Mutating a nanobody against a winged helix-turn-helix regulator

The target is a bacterial winged helix-turn-helix transcriptional regulator: MATAQRIEKAFDALGDPTRRAVFRRVRRGNRSVREIADGMKVSRPAVSQHLKVLKSAGLVLVQVDGARRLYGIDPNGIETLKEWLDGFWDTTLEAFKRAAEQEQARSEN

The starting nanobody, numbered sequentially along its chain: DVQLVESGGGLVQAGGSLGLSCAASGTLDIFDAIGWYRQAPGKQREMVATSAGTGKLYYADSAKGRFTISRDNAKNTVYLQMNSLKPEDTAVYYCNYLKLDLGLGLQAYWGQGTQVTVSS

The two are predicted to dock like this:
């Protein structure tokens, strides 16, 4: 699968703010749905559904420990996303620096 | 949406040190970048340092070796430690938050600024 296609799946999966919050909680280590959902305003079934989408996008992995499912980060998926974002910021910060300078010059009219 | 509160500015002697902080409302995540710009009297606003959510750090040439940007994600706060300050570092320092919204594109937010004055 091409890198651009993988990044599109990650972006689609992370387009939902609640799903991004679920993903951040998985980043802390292997966790069950119950542990991820603790303190969130969404139900455990909703968290489970978000995790399925994240897993399908290659961002999380699941380990089965007896009757429990433990979710953790998929390092390959996260590395691809980080590489894209680093490239994005390398370019975008240069453009933004110029825009910030131009905004100040325009306000002097 | 995002509110930014800078603190830590003030008057300092050349060669001295000063730490700035910027508390952001909301959660800093992998899609964001937060950092510092400055504007000296009669000059254009310029980037000083930026911390991307990926962990990559960006510094202006004038800041390298003297300034350090860091983050505390639990507090949604970014810090700028400024050492070996020079009179030319005198400026208003602005916190800048860049949010990459997958539907709306890049959104920029600015703080009100904090004055740093370096006397000779």
């Amino acid at each position: 699968m091409a890198t651009a296609q993988r990044i599109e799946k990650a972006f689609d999966a992370l387009g939902d703010p609640t799903r991004r919050a679920v993903f951040r909680r998985v980043r802390r280590g292997n966790r069950s749905v119950r542990e991820i959902a603790d303190g969130m305003k969404v139900s455990r079934p909703a968290v489970s559904q978000h995790l399925k989408v994240l897993k399908s996008a290659g961002l999380v992995l699941v380990q089965v420990d007896g009757a429990r499912r433990l979710y953790g980060i998929d390092p390959n998926g996260i590395e691809t996303l980080k590489e894209w974002l680093d490239g994005f910021w390398d370019t975008t910060l240069e453009a933004f620096k110029r825009a910030a300078e131009q905004e100040q010059a325009r306000s002097e009219n | 949406d995002v509110q930014l509160v800078e603190s830590g500015g003030g008057l300092v002697q050349a060669g001295g040190s000063l730490g700035l902080s910027c508390a952001a409302s909301g959660t800093l995540d992998i899609f964001d970048a937060i950092g510092w710009y400055r504007q000296a009297p009669g000059k254009q606003r310029e980037m000083v340092a930026t911390s991307a959510g990926t962990g990559k750090l960006y510094y202006a040439d004038s800041a390298k070796g003297r300034f350090t940007i860091s983050r505390d994600n639990a507090k949604n706060t970014v810090y700028l430690q400024m050492n070996s300050l020079k009179p030319e570092d005198t400026a208003v320092y602005y916190c800048n938050y860049l949010k990459l919204d997958l539907g709306l594109g890049l959104q920029a937010y600015w703080g009100q600024g904090t004055q740093v004055t370096v006397s000779s």

All structures and binding changes here are computed predictions, not experimental observations.

Q: Can Ile30 to Trp, in the nanobody's CDR1, be regarded as beneficial?

A: No, it is predicted to be inconsequential, so the starting design remains the parent. Trp rests on the target's Leu81 and Leu85 just as Ile does, and the extra bulk seems to add little.

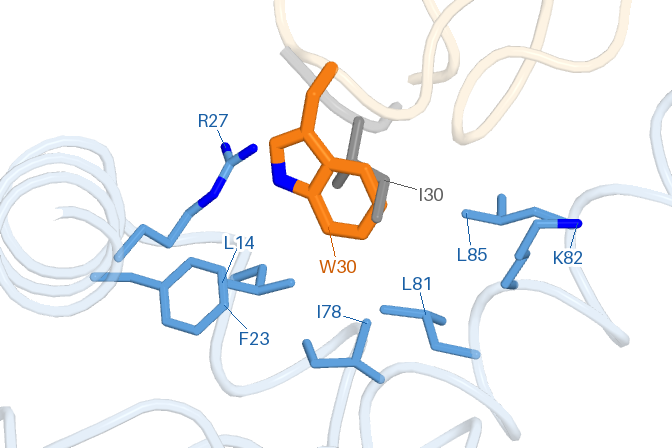
Ile30 to Trp near Leu81 and Leu85, with the old side chain gray, the new one orange and target residues blue. Throughout, dashed lines are the polar contacts of just the one model drawn; the text goes by what most predictions agree on, which may be fewer bonds.

Q: Should the CDR2 mutant Tyr58 to Lys bind worse than the parent?

A: No, it is expected to bind about the same, and the parent stays. Tyr lies against the target's Trp89, Asp90 and Leu93, hydrogen bonding to Asp90 and the Asp86 backbone. Lys retains only Leu93, though new backbone hydrogen bonds elsewhere may compensate.

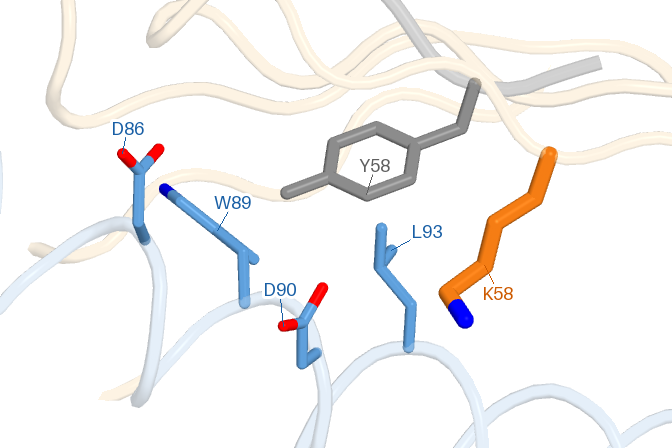
Tyr58 to Lys beside target Asp86, Trp89, Asp90 and Leu93.

Q: Does Tyr58 to Ser, with Leu100 to Val in CDR3, help or hurt?

A: It hurts predicted binding badly and is dropped. Both mutations shorten side chains that reached the target, at Trp89, Asp90 and Leu93 for Tyr58 and at Phe88 for Leu100. The mutant cannot be placed reliably on the target, so its contacts offer no explanation.

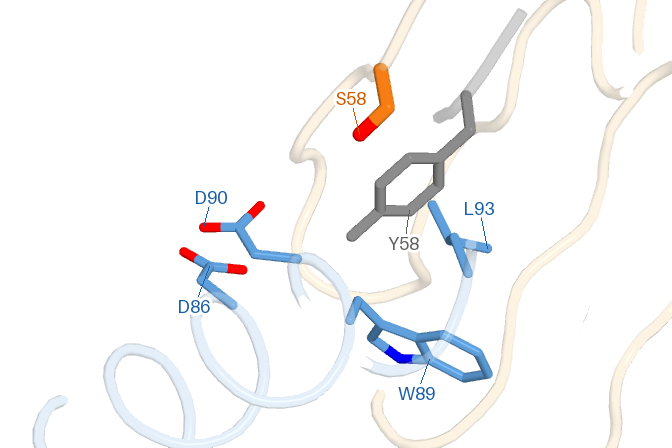
Tyr58 to Ser with target Asp86, Trp89, Asp90 and Leu93.

Q: Should I expect Asp29 to Leu, in CDR1, to boost binding?

A: Yes, a boost is predicted, and this mutant becomes the parent. A salt bridge to the target's Arg24 gives way to packing against Arg20, and the binder's Leu100 picks up target Phe11. Arginine's hydrocarbon stem can partner a leucine, which may be worth more than a charge pair competing with water.

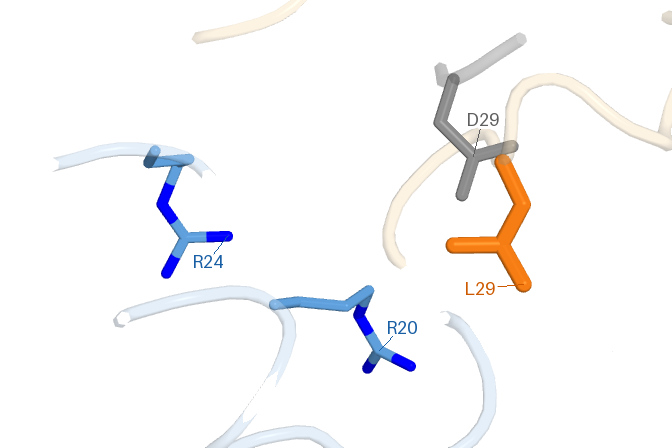
Asp29 to Leu near target Arg20 and Arg24.

Q: Is the mutant with Leu29 to Arg and, in CDR3, Leu102 to Met a weaker or stronger partner?

A: Weaker, by prediction, so it is set aside. Arg29 loses the target's Arg20, perhaps through charge repulsion, and neighboring Ile30 comes off Leu81 and Leu85. Met102 holds target Phe11 but loses Glu8. Either mutation could be responsible.

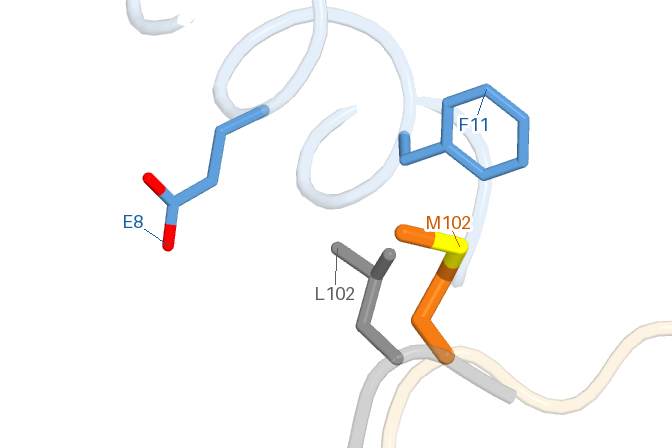
Leu102 to Met beside target Glu8 and Phe11.

Q: Can Leu29 to Asp with Ile30 to Met be considered beneficial?

A: No, the pair is predicted to be detrimental and is not kept. Asp trades the target's Arg20 for the old Arg24 salt bridge, while Met covers Leu81 and Leu85 as Ile did. Undoing the earlier gain at position 29 could be explanation enough.

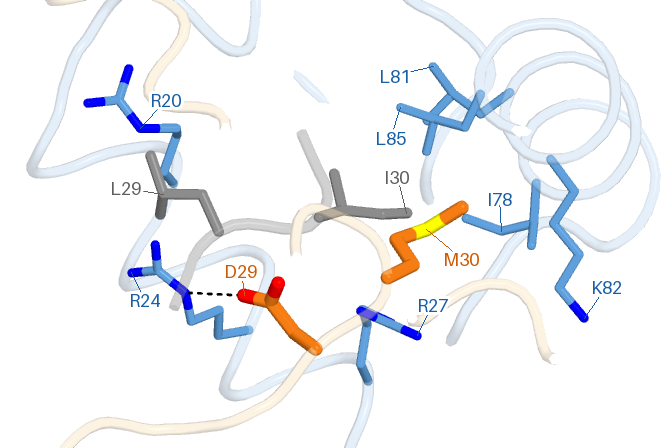
Ile30 to Met and Leu29 to Asp near target Arg20, Arg24, Leu81 and Leu85.

Q: Should Gly103 to Arg, in CDR3, bind worse than the parent?

A: No, modelled binding is about the same, and the parent is unchanged. Neither residue makes lasting contact with the target, so the added charge apparently finds no partner.

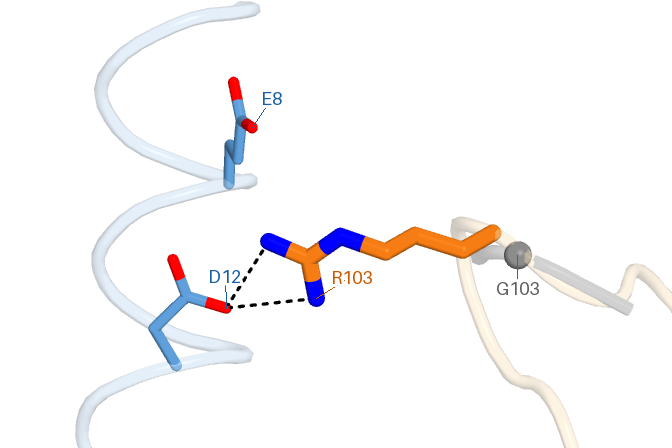
Gly103 to Arg with target Glu8 and Asp12.

Q: Does Phe31 to Pro, in CDR1, with Leu100 to Val help or hurt?

A: It hurts, the model predicts, and is discarded. Phe31 fills a hydrophobic patch formed by the target's Ala10, Phe11, Leu14, Leu81 and Leu85. Pro keeps only Phe11, adding a backbone hydrogen bond to Trp89. Val100 holds target Phe88 but swaps Phe11 for Trp89. Thinner hydrophobic coverage is a plausible cause.

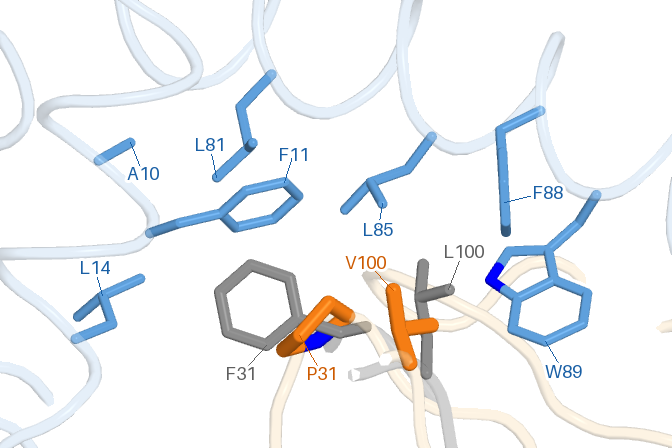
Phe31 to Pro and Leu100 to Val among target Phe11, Leu14, Leu85, Phe88 and Trp89.

Q: Should I expect Tyr58 to Val with Leu102 to Ile to boost binding?

A: No, expect a steep decline, and the parent stands. Val keeps the target's Leu93 but loses Trp89 and Asp90, while Ile102 keeps Phe11 and loses Glu8. Lys58 was tolerated with only Leu93, so those lost contacts cannot be the whole story. Val's shortness or the second mutation may matter.

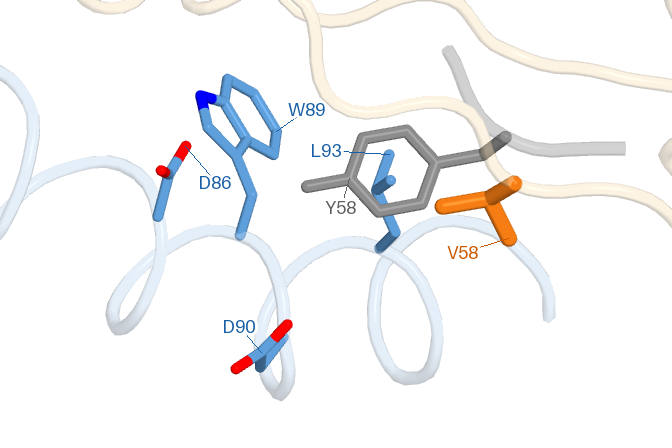
Tyr58 to Val beside target Trp89, Asp90 and Leu93.

Q: Is the mutant with Ile30 to Trp and, in CDR3, Leu98 to Trp a weaker or stronger partner?

A: Much weaker, the prediction says, so it is dropped. Position 30 still meets the target's Leu81 and Leu85, and position 98 still meets Trp89 and Phe96. Since Trp30 alone was neutral in the starting design, suspicion falls on Trp98. It may crowd the interface, as the binder's Tyr37 loses target Phe96.

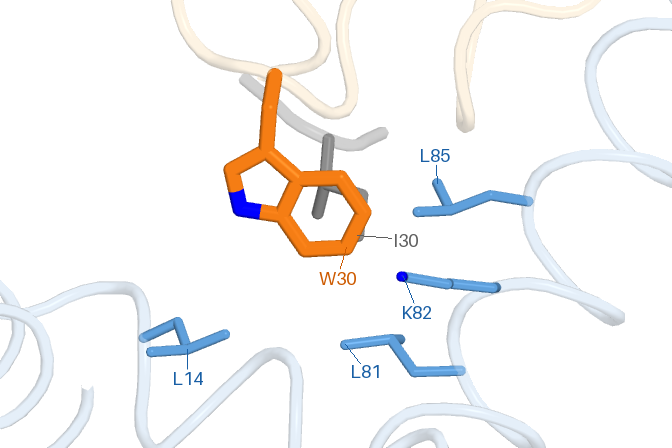
Ile30 to Trp near target Leu14, Leu81 and Leu85.

Q: Can Phe31 to Leu be regarded as beneficial?

A: No, it is computed to be detrimental, and Phe stays. Leu touches the target's Phe11 and Leu85 but no longer reaches Ala10, Leu14 or Leu81. Hydrophobicity alone seems insufficient here, with the patch favoring a broad ring.

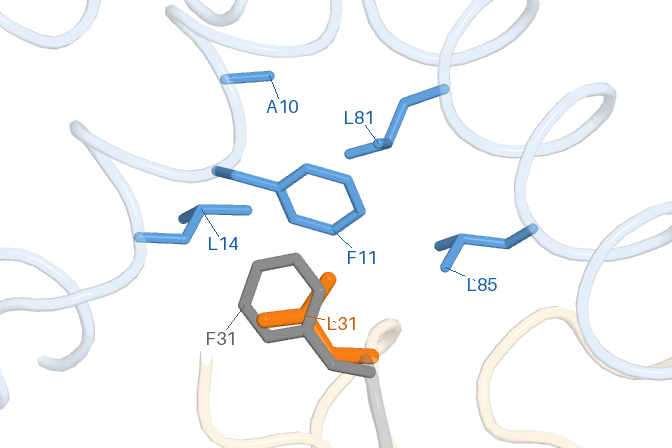
Phe31 to Leu among target Ala10, Phe11, Leu14, Leu81 and Leu85.

Q: Should Ile30 to Phe with Thr54 to Ser, in CDR2, bind worse than the parent?

A: Yes, it is predicted to bind worse and is not carried forward. Phe30 holds the target's Leu81 but exchanges Leu85 for Leu14. Ser54 preserves Lys82 packing and hydrogen bonding to Asp86, yet without Thr's methyl it also loses Leu85. Uncovering that leucine from both sides may be the cost.

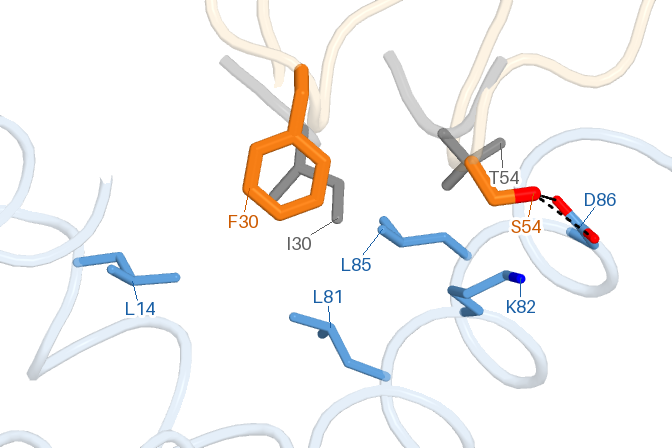
Thr54 to Ser and Ile30 to Phe near target Leu14, Leu81, Lys82, Leu85 and Asp86.

Q: Does Ile30 to Thr with Leu98 to Met help or hurt?

A: It hurts greatly in the model, and the parent is retained. Smaller, more polar Thr leaves the target's Leu81 and Leu85, while Met keeps Leu's contacts with Trp89 and Phe96. The lost packing is the visible change, but a poorer fit at position 98 could contribute.

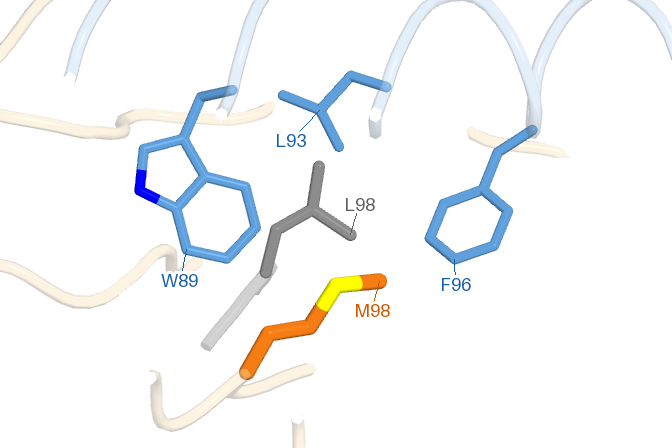
Leu98 to Met beside target Trp89, Leu93 and Phe96.

Q: Should I expect Leu106 to Gln, in CDR3, to boost binding?

A: No, expect no real change, so Leu stays. Gln remains on the target's Trp89 and gives up Phe96. Tolerance of a polar residue suggests this position contributes little.

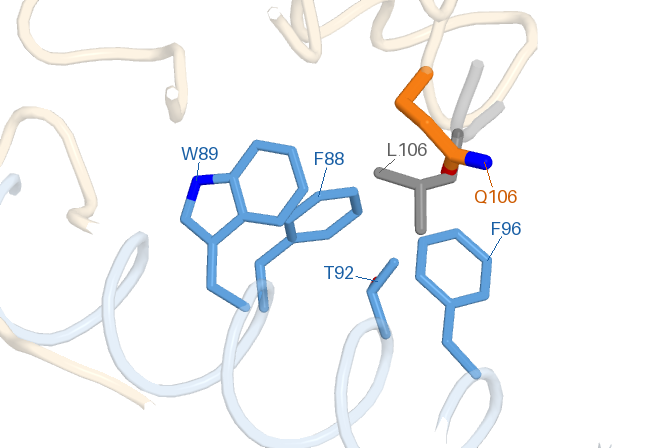
Leu106 to Gln near target Trp89 and Phe96.

Q: Is the mutant with Leu29 to Gln and Ile30 to Phe a weaker or stronger partner?

A: Weaker, it appears from the model, and it is set aside. Gln loses the target's Arg20, and Phe30 moves from Leu81 and Leu85 to Leu14, which the binder's Phe31 loses. The adjacent rings may compete, though neither mutation is isolated.

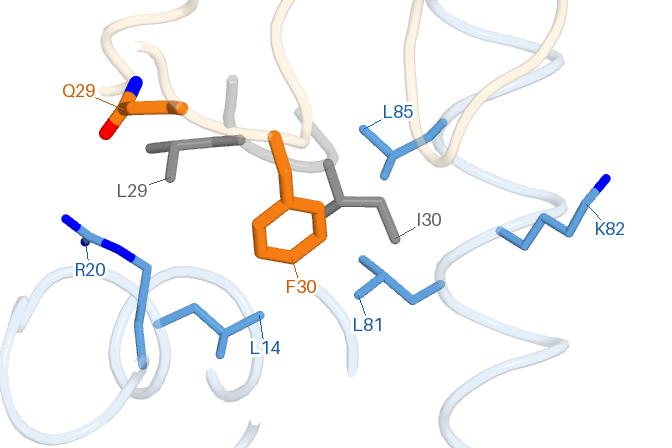
Ile30 to Phe and Leu29 to Gln near target Leu14, Arg20, Leu81 and Leu85.

Q: Can Ala52 to Val, in CDR2, with Leu106 to Val be considered beneficial?

A: No, the predicted effect is negligible, and the parent stays. Both positions remain against the target's Trp89, with Val106 exchanging Phe96 for Phe88. Modest hydrophobic swaps seem acceptable at these two sites.

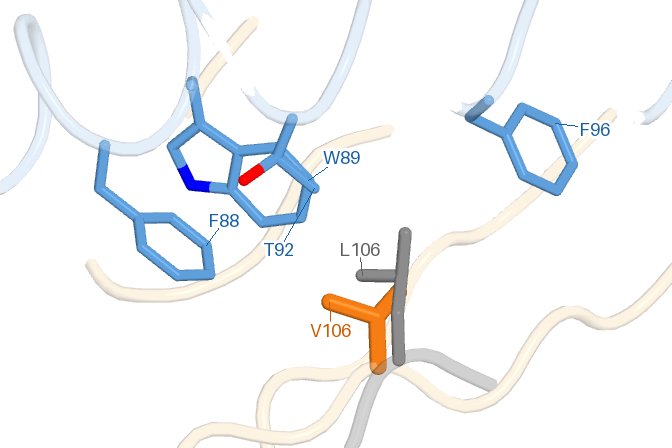
Leu106 to Val beside target Phe88, Trp89 and Phe96.

Q: Should Tyr58 to Thr with Ala108 to Lys, in CDR3, bind worse than the parent?

A: Yes, far worse by prediction, so it is discarded. Thr loses Tyr's hold on the target's Trp89, Asp90 and Leu93. Lys108 still touches target Phe96 but brings a charge near that ring. Short residues at position 58 keep accompanying large declines, though always with a second mutation.

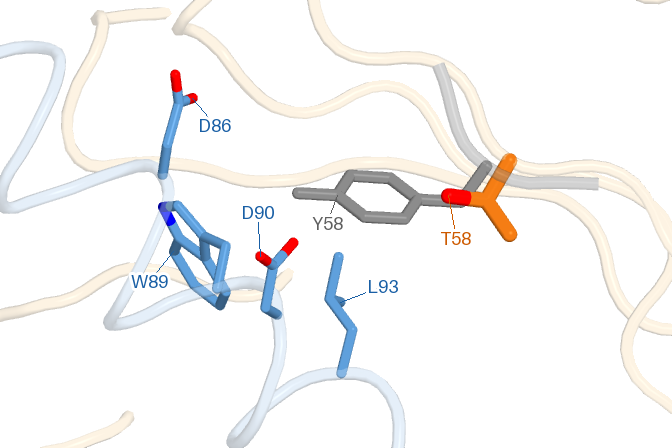
Tyr58 to Thr with target Trp89, Asp90 and Leu93.

Q: Does Leu100 to Phe with Gly103 to Arg help or hurt?

A: It helps predicted binding, and both mutations are kept. Phe retains Leu's contacts with the target's Phe11 and Phe88 and adds Trp84 and Trp89, nesting among aromatic rings. Arg103 still has no steady partner and was neutral alone, so Phe100 probably supplies the gain.

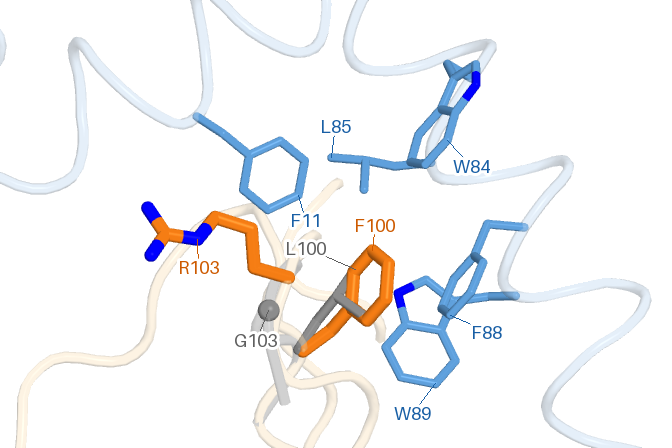
Leu100 to Phe and Gly103 to Arg, with target Phe11, Trp84, Phe88 and Trp89.

The best design carries Asp29 to Leu, Leu100 to Phe and Gly103 to Arg. It is predicted to bind far better than the start, with moderate confidence in the modelled interface.

Its sequence is: DVQLVESGGGLVQAGGSLGLSCAASGTLLIFDAIGWYRQAPGKQREMVATSAGTGKLYYADSAKGRFTISRDNAKNTVYLQMNSLKPEDTAVYYCNYLKFDLRLGLQAYWGQGTQVTVSS

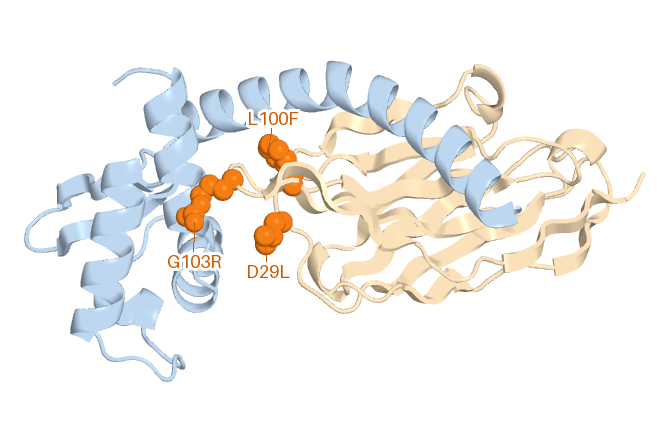
The final complex, with the target pale blue, the binder pale orange and the mutated side chains as orange spheres.

For this target, the predictions favor hydrophobic coverage of its helices. That means Phe at binder position 31 for the patch around Phe11, Leu14, Leu81 and Leu85, and Phe at 100 for the aromatic cluster around Phe88. They also favor Leu at 29 against target Arg20, a sizable hydrophobic residue at 30 that stays on Leu81 and Leu85, and Leu at 98 against Trp89 and Phe96. In CDR2, Thr54, Lys56 and Tyr58 supply polar partners for the target's Asp86 and Asp90, although long-chained Lys can replace Tyr58. Binder positions 52, 103 and 106 look forgiving.

The predictions argue against shrinking Phe31. On less certain evidence, mostly from paired mutations, they also disfavor short residues at 58, Val at 100, polar or charged residues at 29, Thr or Phe at 30, and replacing Leu98.